# Reading an antibody interface on a Bacillaceae DUF3168 protein

The starting design is an antibody Fv that lies across helices and loops of a DUF3168 domain-containing protein from Bacillaceae.

Target: MTKLYDAQQAVFRCLKADNELRNSVTGVYDYVPDSTEFPYIVLGRVYSTPAPKTKTSEGETIEVTLDVWSTYKGKKETSDIVNLIKSALLSEEFEIDEADVIDQEIKSIEILEEDNELFHGTVVFEIILDME

Starting design: VH: DVQLQESGPSLVKPSQTLSLTCSVTGDSSTIGFLSWIRKFPGNRLEYMGYVNYYGGKFYNPSLKSRISITRDTSKNQYYLDLNSVTTEDTATYYCANFMLNYWGQGTLVTVSA VL: DIVLTQSPATLSVTPGNSVSLSCRASQSIEEDVHWYQQKSHESPRLLIKYSDFLESGIPSRFRGRGRGTRFRLSINSVETEDFGMYFCQQDLGQPYTFGGGTKLEIK

This is the structural model for those sequences.
């Protein structure tokens, strides 16, 4: 049984509960409502693979992608939000029901200018679980 | 730790512009967005809009053509201008951060001939 | 606009008893509801964020629940300091909106 949704929800609640982050974005979304104002965070790809070898349990590695969207001209707003996401995630000791969190880390961060001066930040966060 | 305080006139005549200032003291780097909210007689609250640190803005469509929210980063001050007021704009005006967990004390503005 | 309807408009209670306040949304707002207390001559005070997260410094006798369109704020063993107005607010979509409030008063 995968903990994919459980991990996604844990990350989602972590970001929404962080006051400094929430004061910096219009919202944190799984699905972005029509007419949502920038800047915002949306959950992107959520991905599960078998974890590295374990003795007796079914482990999984879960990657959660967080996408930041901003129309501020330049990378400053996007960069500041990405750093707040990083701080919120690293300060949280995640607990997933009926699983042990073995490790959690930021896998990558990227900031790109898209077309029309739209800036896109991506944070890839990884949680490694041991199931019991 | 942050403190917000509204200031401005308590009486404004109809058709004039209501102008208020929100002064921020303490750790202003945590404000992010600055919101204006008003409370009418009878306890109805209305979210008026915001300005964020990077210049992004939102105005409630009900106020769109009459409202302006601006900031002066050098003074840690935020401004609300509401044009063409009527007696229906009589309310207590608050500034608050975006999470609405830090509020100013509020200032009552009466619009009366 | 997303309309929040609070009921009852007024709730009279003897200190020590428990109460539950209702907030209903005109469309799903997921868990994006927040609860505020406002006492006479004071600014609103955030109690609960995102339906069930207790804000730091708020007594544990306050508890929120709900998801979608129906939300409640519970106060176990009401204390005299709890009397005042209570508002729900949504921030799923702009414009953000508030409920009409529930007045909690002494019986």
């Amino acid at each position: 049984m995968t903990k994919l949704y459980d991990a996604q929800q844990a990350v989602f609640r972590c970001l929404k509960a962080d006051n400094e982050l929430r004061n910096s974005v219009t919202g944190v979304y799984d699905y972005v409502p029509d007419s949502t104002e920038f800047p915002y965070i949306v959950l992107g790809r959520v991905y599960s693979t078998p974890a590295p070898k374990t003795k007796t349990s079914e482990g999984e590695t879960i990657e959660v992608t967080l996408d930041v969207w901003s129309t501020y001209k330049g990378k400053k707003e996007t960069s500041d939000i990405v750093n707040l996401i990083k701080s919120a995630l690293l300060s949280e000791e995640f607990e997933i029901d009926e699983a042990d969190v073995i490790d959690q880390e930021i896998k990558s961060i990227e900031i790109l200018e898209e077309d029309n001066e739209l800036f896109h930040g991506t944070v890839v966060f990884e949680i490694i679980l041991d199931m019991e | 730790d942050v403190q917000l305080q509204e200031s401005g006139p308590s009486l404004v005549k109809p058709s004039q512009t209501l102008s208020l200032t929100c002064s921020v003291t303490g750790d202003s780097s945590t404000i992010g967005f600055l919101s204006w909210i008003r409370k009418f007689p009878g306890n109805r609250l209305e979210y008026m809009g915001y300005v964020n640190y990077y210049g992004g803005k939102f105005y409630n469509p009900s106020l769109k053509s009459r409202i302006s929210i601006t900031r002066d980063t050098s003074k840690n001050q935020y401004y609300l201008d509401l044009n063409s007021v009527t007696t229906e704009d009589t309310a207590t005006y608050y500034c608050a951060n975006f999470m609405l967990n830090y509020w100013g004390q509020g200032t009552l503005v009466t619009v009366s001939a | 606009d997303i309309v929040l309807t609070q009921s009852p408009a007024t709730l009279s209670v003897t200190p020590g008893n428990s109460v539950s306040l209702s907030c209903r949304a005109s469309q799903s707002i997921e868990e994006d509801v927040h609860w505020y207390q406002q006492k006479s001559h004071e600014s609103p005070r955030l109690l609960i964020k995102y339906s069930d997260f207790l804000e730091s410094g708020i007594p544990s006798r306050f508890r929120g629940r709900g998801r979608g369109t129906r939300f409640r704020l519970s106060i176990n063993s009401v204390e005299t300091e709890d009397f005042g107005m209570y508002f729900c607010q949504q921030d799923l979509g702009q414009p953000y909106t508030f409920g009409g409030g529930t007045k909690l008063e002494i019986k």

Heavy-chain loops surround target Asn23 and reach Tyr72, Lys76, Glu77 and Asp80. Light-chain carboxylates pair with target Arg13, Lys16 and Arg22. All structures and binding outcomes here are computed, not measured.

Numbering is sequential along each chain, and residues without a chain label are the target's. Each step mutates the template, the best design so far.

## The heavy-chain loops and light-chain flank

Q: What does heavy-chain p.Thr30Arg + p.Tyr54Arg do? The threonine has no stable partner; the tyrosine packs against Tyr72, Lys76, Glu77 and Asp80, hydrogen-bonding to the last.

A: Predicted affinity decreases sharply, and the template stays. The model cannot place the variant reliably. Losing the ring may be responsible, but neither mutation is tested alone.

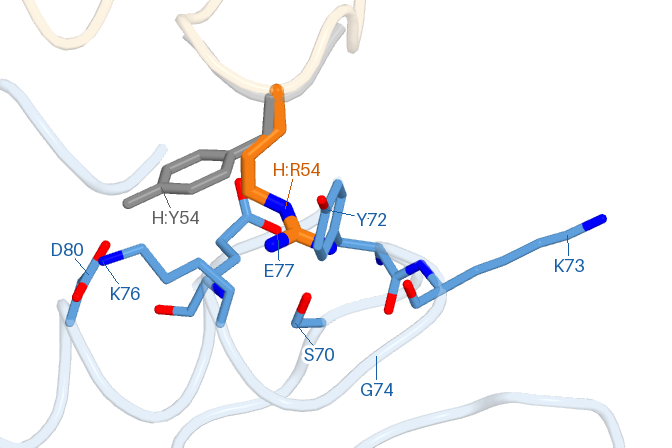
Heavy-chain p.Tyr54Arg overlaid on the earlier pose near Tyr72, Lys76, Glu77 and Asp80, with the old side chain gray, the new orange and target residues blue. Only one of the repeated predictions is pictured each time, with dashes for its possible hydrogen bonds; the discussion ignores those that don't recur across predictions.

Q: What about heavy-chain p.Ile31Thr + light-chain p.Phe53Ile? The isoleucine grazes Asn23, and the phenylalanine rests on Arg13 and Ala17.

A: Predicted affinity is essentially unchanged, so the template stays. The threonine finds no partner, while the new isoleucine keeps both contacts, suggesting that this patch needs no aromatic ring.

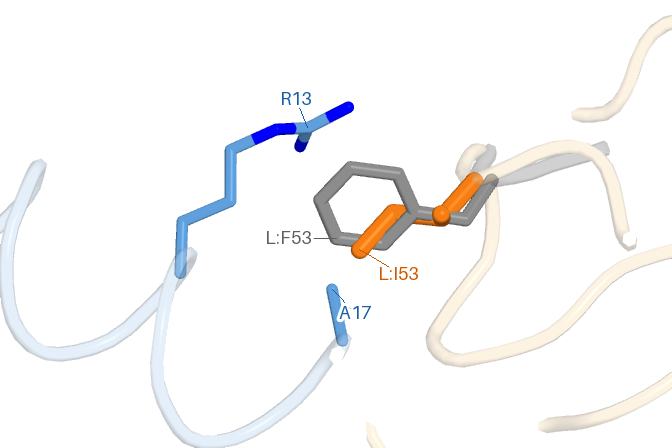
Light-chain p.Phe53Ile beside Arg13 and Ala17.

Q: How does heavy-chain p.Phe33Ile + p.Tyr50Leu + p.Lys57Pro + p.Phe98Leu fare? The first phenylalanine covers Asn23 through Thr26 and Pro39; the second covers Asn23, Val25 and Thr26. The tyrosine brushes Thr26, Glu37 and Phe38, and the lysine brushes Glu37.

A: The variant is predicted to bind more weakly and is dropped. Backbone hydrogen bonds to Asn23 survive, but of these residues' packing only heavy-chain Ile33 against Val25 remains. The smaller side chains probably cover too little surface.

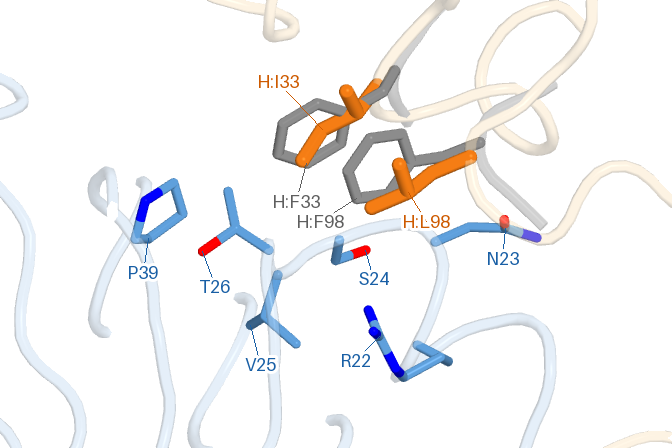
Heavy-chain p.Phe33Ile + p.Phe98Leu near Asn23, Val25, Thr26 and Pro39.

Q: What follows from heavy-chain p.Tyr54Lys + light-chain p.Glu31Trp? The tyrosine lies between Tyr72 and Asp80, and the glutamate forms a salt bridge with Lys16.

A: The calculation strongly disfavors the pair, which is discarded. No dependable pose emerges. Both failures to dock put a flexible cation at heavy-chain position 54, which may sit poorly near Lys76.

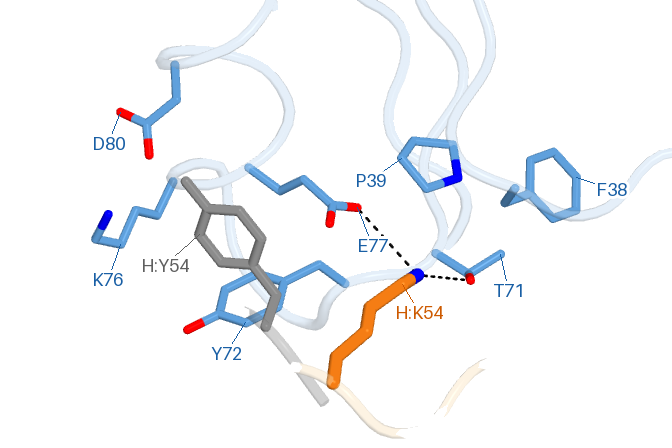
Heavy-chain p.Tyr54Lys near Tyr72, Lys76, Glu77 and Asp80.

## Around target Arg22 and Lys16

Q: What does heavy-chain p.Thr30Lys + p.Met99Ala do? The threonine is unengaged; the methionine packs against Arg22 and Asn23, with a backbone hydrogen bond to Asn23.

A: It is predicted to stabilize the complex and becomes the template. The lysine forms a salt bridge with Glu20 and a backbone hydrogen bond to Asn23. The alanine's backbone bonds to both Arg22 and Asn23. Charge pairing and a closer approach may both help.

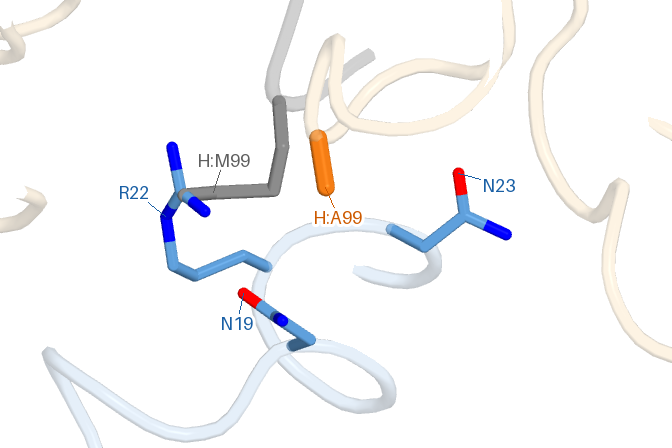
Heavy-chain p.Met99Ala beside Asn19, Arg22 and Asn23.

Q: And heavy-chain p.Ala99Glu + light-chain p.Lys49Leu? The alanine bonds to Arg22 and Asn23, while the lysine hydrogen-bonds to Asn19 and the Ala17 backbone.

A: This design is far less likely to bind, by the model, and is set aside. The glutamate gains a salt bridge with Arg22, but its backbone bonds disappear, and the leucine merely packs against Arg22. A new charge pair apparently cannot replace the lost hydrogen bonds.

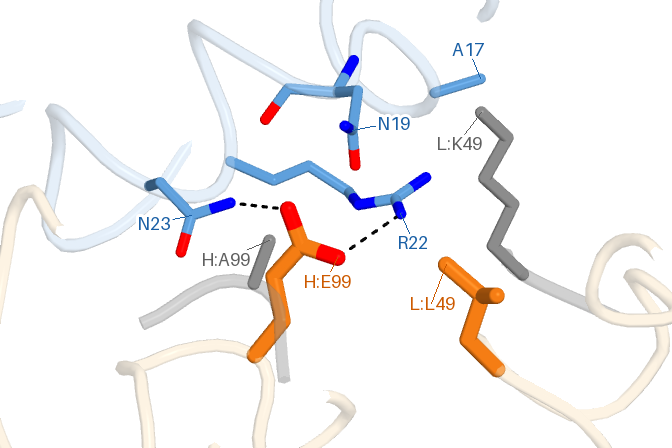
Heavy-chain p.Ala99Glu + light-chain p.Lys49Leu near Ala17, Asn19, Arg22 and Asn23.

Q: How does light-chain p.Tyr50Arg + p.Phe53Ile compare? The tyrosine lies against Arg13 and Lys16, the phenylalanine against Arg13 and Ala17.

A: Predicted affinity decreases, and the template holds. The arginine brings positive charge close to Lys16, and the isoleucine reaches only Arg13. Since that isoleucine was tolerated earlier, the arginine is the likelier cause.

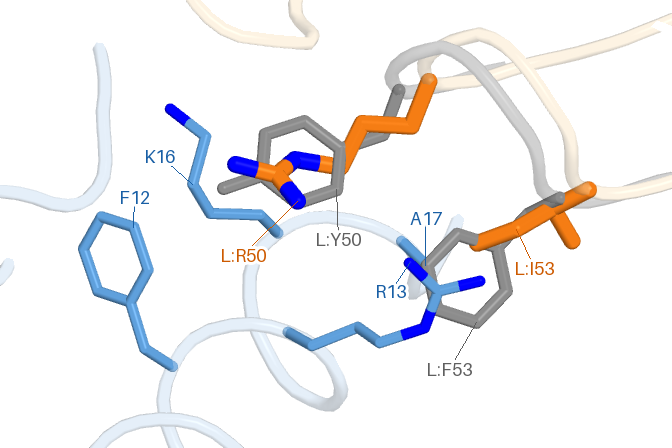
Light-chain p.Tyr50Arg + p.Phe53Ile near Arg13, Lys16 and Ala17.

Q: What comes of heavy-chain p.Tyr50Phe + p.Ala99Val + p.Asn101Val + light-chain p.Leu92Glu? The alanine sits against Arg22. The tyrosine skims Thr26, Glu37 and Phe38, the asparagine Asn19, and the leucine Tyr29.

A: The set is predicted to destabilize the complex and is not kept. Heavy-chain Val99 packs against Arg22 and Asn23 but loses the backbone bond to Arg22, perhaps through its bulk. The other new residues make only glancing contact.

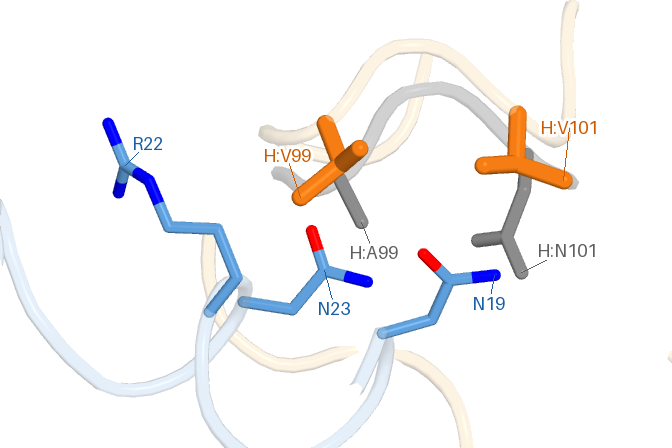
Heavy-chain p.Ala99Val + p.Asn101Val near Asn19, Arg22 and Asn23.

Q: What about light-chain p.Tyr50Phe + p.Phe53Pro, replacing the rings that cover Arg13, Lys16 and Ala17?

A: The calculation disfavors it, leaving the template in place. The new phenylalanine touches only Lys16, the proline has no lasting contact, and light-chain Asp52 loses its salt bridge with Arg13. Releasing Arg13 plausibly explains the decline.

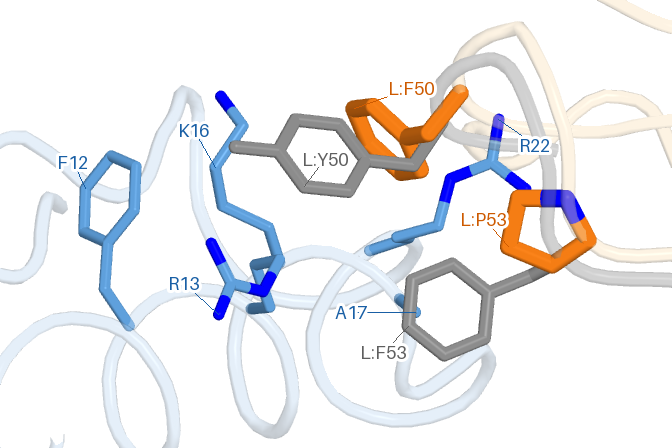
Light-chain p.Tyr50Phe + p.Phe53Pro near Arg13, Lys16 and Ala17.

## The center and rim together

Q: What does heavy-chain p.Ile31Lys + p.Tyr54His + light-chain p.Asp32Tyr + p.Phe53Glu do? In order, the old residues graze Asn23, span Tyr72 to Asp80, pair with Lys16, and cover Arg13 and Ala17.

A: Predicted binding is about level, and the template is retained. The histidine keeps Tyr72 and Glu77, the lysine still grazes Asn23, and the glutamate keeps Ala17. The new tyrosine packs against Tyr29 and bonds to the Val28 backbone, possibly offsetting the losses.

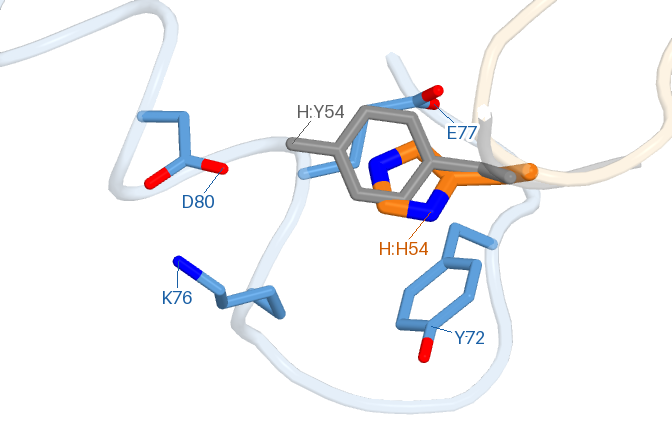
Heavy-chain p.Tyr54His near Tyr72, Lys76, Glu77 and Asp80.

Q: How does heavy-chain p.Tyr53Phe + p.Phe98Trp + light-chain p.Asp52Leu + p.Phe53Leu fare? The tyrosine is unengaged, and the heavy-chain phenylalanine meets Asn23 and Thr26. The aspartate pairs with Arg13; the light-chain phenylalanine covers Arg13 and Ala17.

A: It is predicted to bind much more weakly and is abandoned. The tryptophan adds packing against Arg22, but neither leucine holds Arg13, which probably costs more.

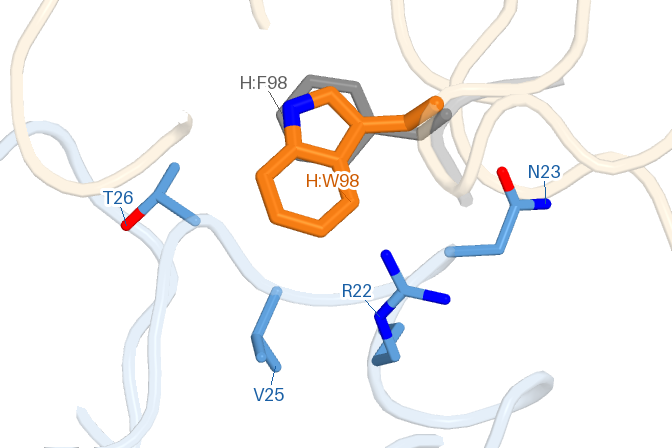
Heavy-chain p.Phe98Trp near Arg22, Asn23 and Thr26.

Q: What follows from heavy-chain p.Gly32Pro + p.Tyr53Ile + p.Phe98Arg + light-chain p.Phe53Ile? The glycine brushes Asn23 and the tyrosine has no partner. The heavy-chain phenylalanine meets Asn23 and Thr26, the light-chain one Arg13 and Ala17.

A: Predicted affinity increases, making this the template. The proline packs against Asn23 and Ser24, and the arginine adds hydrogen bonds to the Val25 and Thr26 backbone. Both isoleucines leave their positions' contacts unchanged. The gains seem to outweigh two backbone bonds to Asn23 lost nearby, though no mutation is isolated.

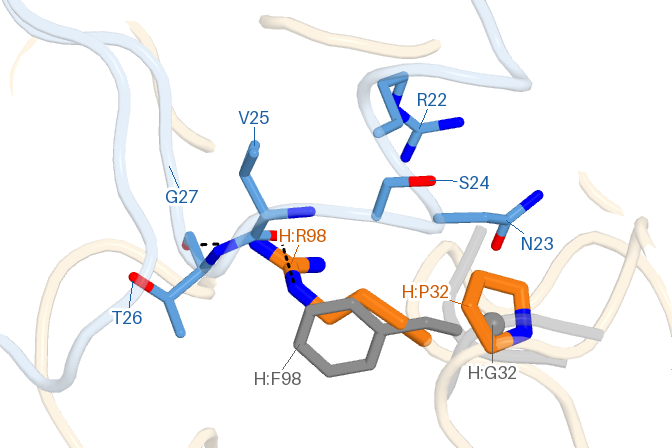
Heavy-chain p.Phe98Arg + p.Gly32Pro along Asn23, Ser24, Val25 and Thr26.

Q: And light-chain p.Glu31Arg + p.Tyr96Phe? The glutamate pairs with Lys16, while the tyrosine now only skims Thr26.

A: The variant is predicted to bind more tightly and takes over as the template. The arginine has no steady partner, and the phenylalanine still skims Thr26. The contacts do not explain the gain.

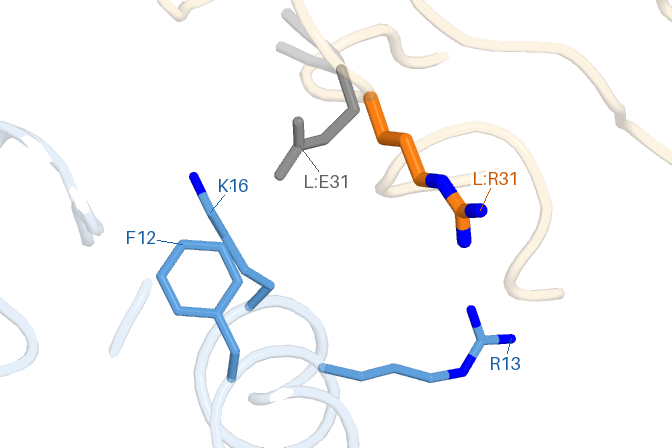
Light-chain p.Glu31Arg near Phe12, Arg13 and Lys16.

Q: What does heavy-chain p.Tyr54Leu + p.Lys57Asp do? The tyrosine packs against Tyr72, Lys76 and Glu77 and bonds to Asp80; the lysine grazes Glu37.

A: By the model, the variant is less likely to bind, so the template stands. The leucine keeps only Tyr72 and Glu77, and the aspartate touches nothing. The tolerated histidine kept those same contacts, so ring character or added negative charge near Glu37 may matter.

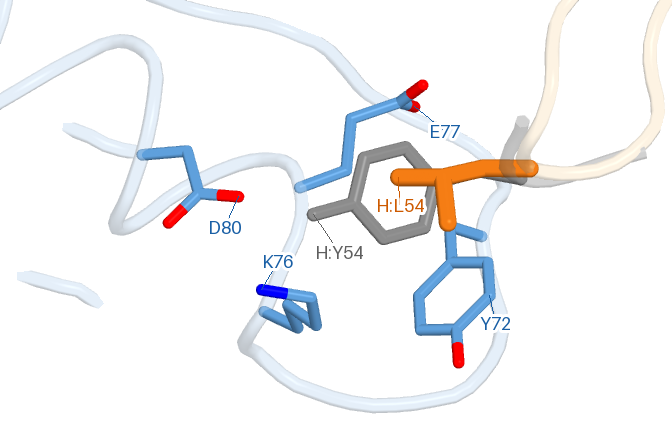
Heavy-chain p.Tyr54Leu near Tyr72, Lys76, Glu77 and Asp80.

Q: How does heavy-chain p.Tyr50Phe + light-chain p.Asp32Glu compare? The tyrosine brushes Thr26, Glu37 and Phe38, and the aspartate pairs with Lys16.

A: The pair is predicted to destabilize the complex and is not adopted. The phenylalanine packs against Thr26, and the glutamate keeps the salt bridge, so the contacts offer no clear reason.

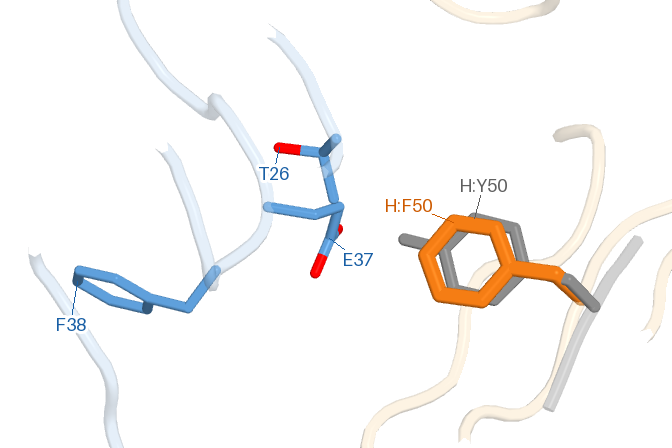
Heavy-chain p.Tyr50Phe near Thr26, Glu37 and Phe38.

## The whole interface

The best design carries heavy-chain p.Thr30Lys + p.Gly32Pro + p.Tyr53Ile + p.Phe98Arg + p.Met99Ala and light-chain p.Glu31Arg + p.Phe53Ile + p.Tyr96Phe. Its modelled interface is confident, and it is predicted to bind far more tightly than the start.

Final design: VH: DVQLQESGPSLVKPSQTLSLTCSVTGDSSKIPFLSWIRKFPGNRLEYMGYVNIYGGKFYNPSLKSRISITRDTSKNQYYLDLNSVTTEDTATYYCANRALNYWGQGTLVTVSA VL: DIVLTQSPATLSVTPGNSVSLSCRASQSIERDVHWYQQKSHESPRLLIKYSDILESGIPSRFRGRGRGTRFRLSINSVETEDFGMYFCQQDLGQPFTFGGGTKLEIK

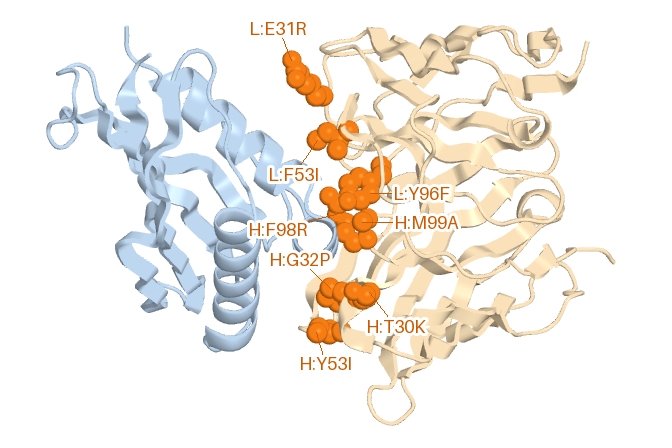
The final complex, with the target pale blue, the binder pale orange and changed side chains as orange spheres.

Although the mutations were tested only in groups, the predictions favor a close fit along target Arg22 through Thr26. Heavy-chain Pro32 and Phe33 supply packing, while heavy-chain Asn97, Arg98 and the small Ala99 supply hydrogen bonds. On one flank, heavy-chain Lys30 pairs with Glu20, and a ring at heavy-chain position 54, preferably tyrosine, meets Tyr72 and Glu77. On the other, light-chain Asp32 and Asp52 pair with Lys16 and Arg13, light-chain Tyr50 and Ile53 pack against this helix, and light-chain Lys49 bonds to Ala17 and Asn19.

The predictions disfavor designs with lysine or arginine at heavy-chain position 54, larger residues at heavy-chain position 99, replacements for either chain's Tyr50, or changes that strip Arg13 of both its salt bridge and its packing.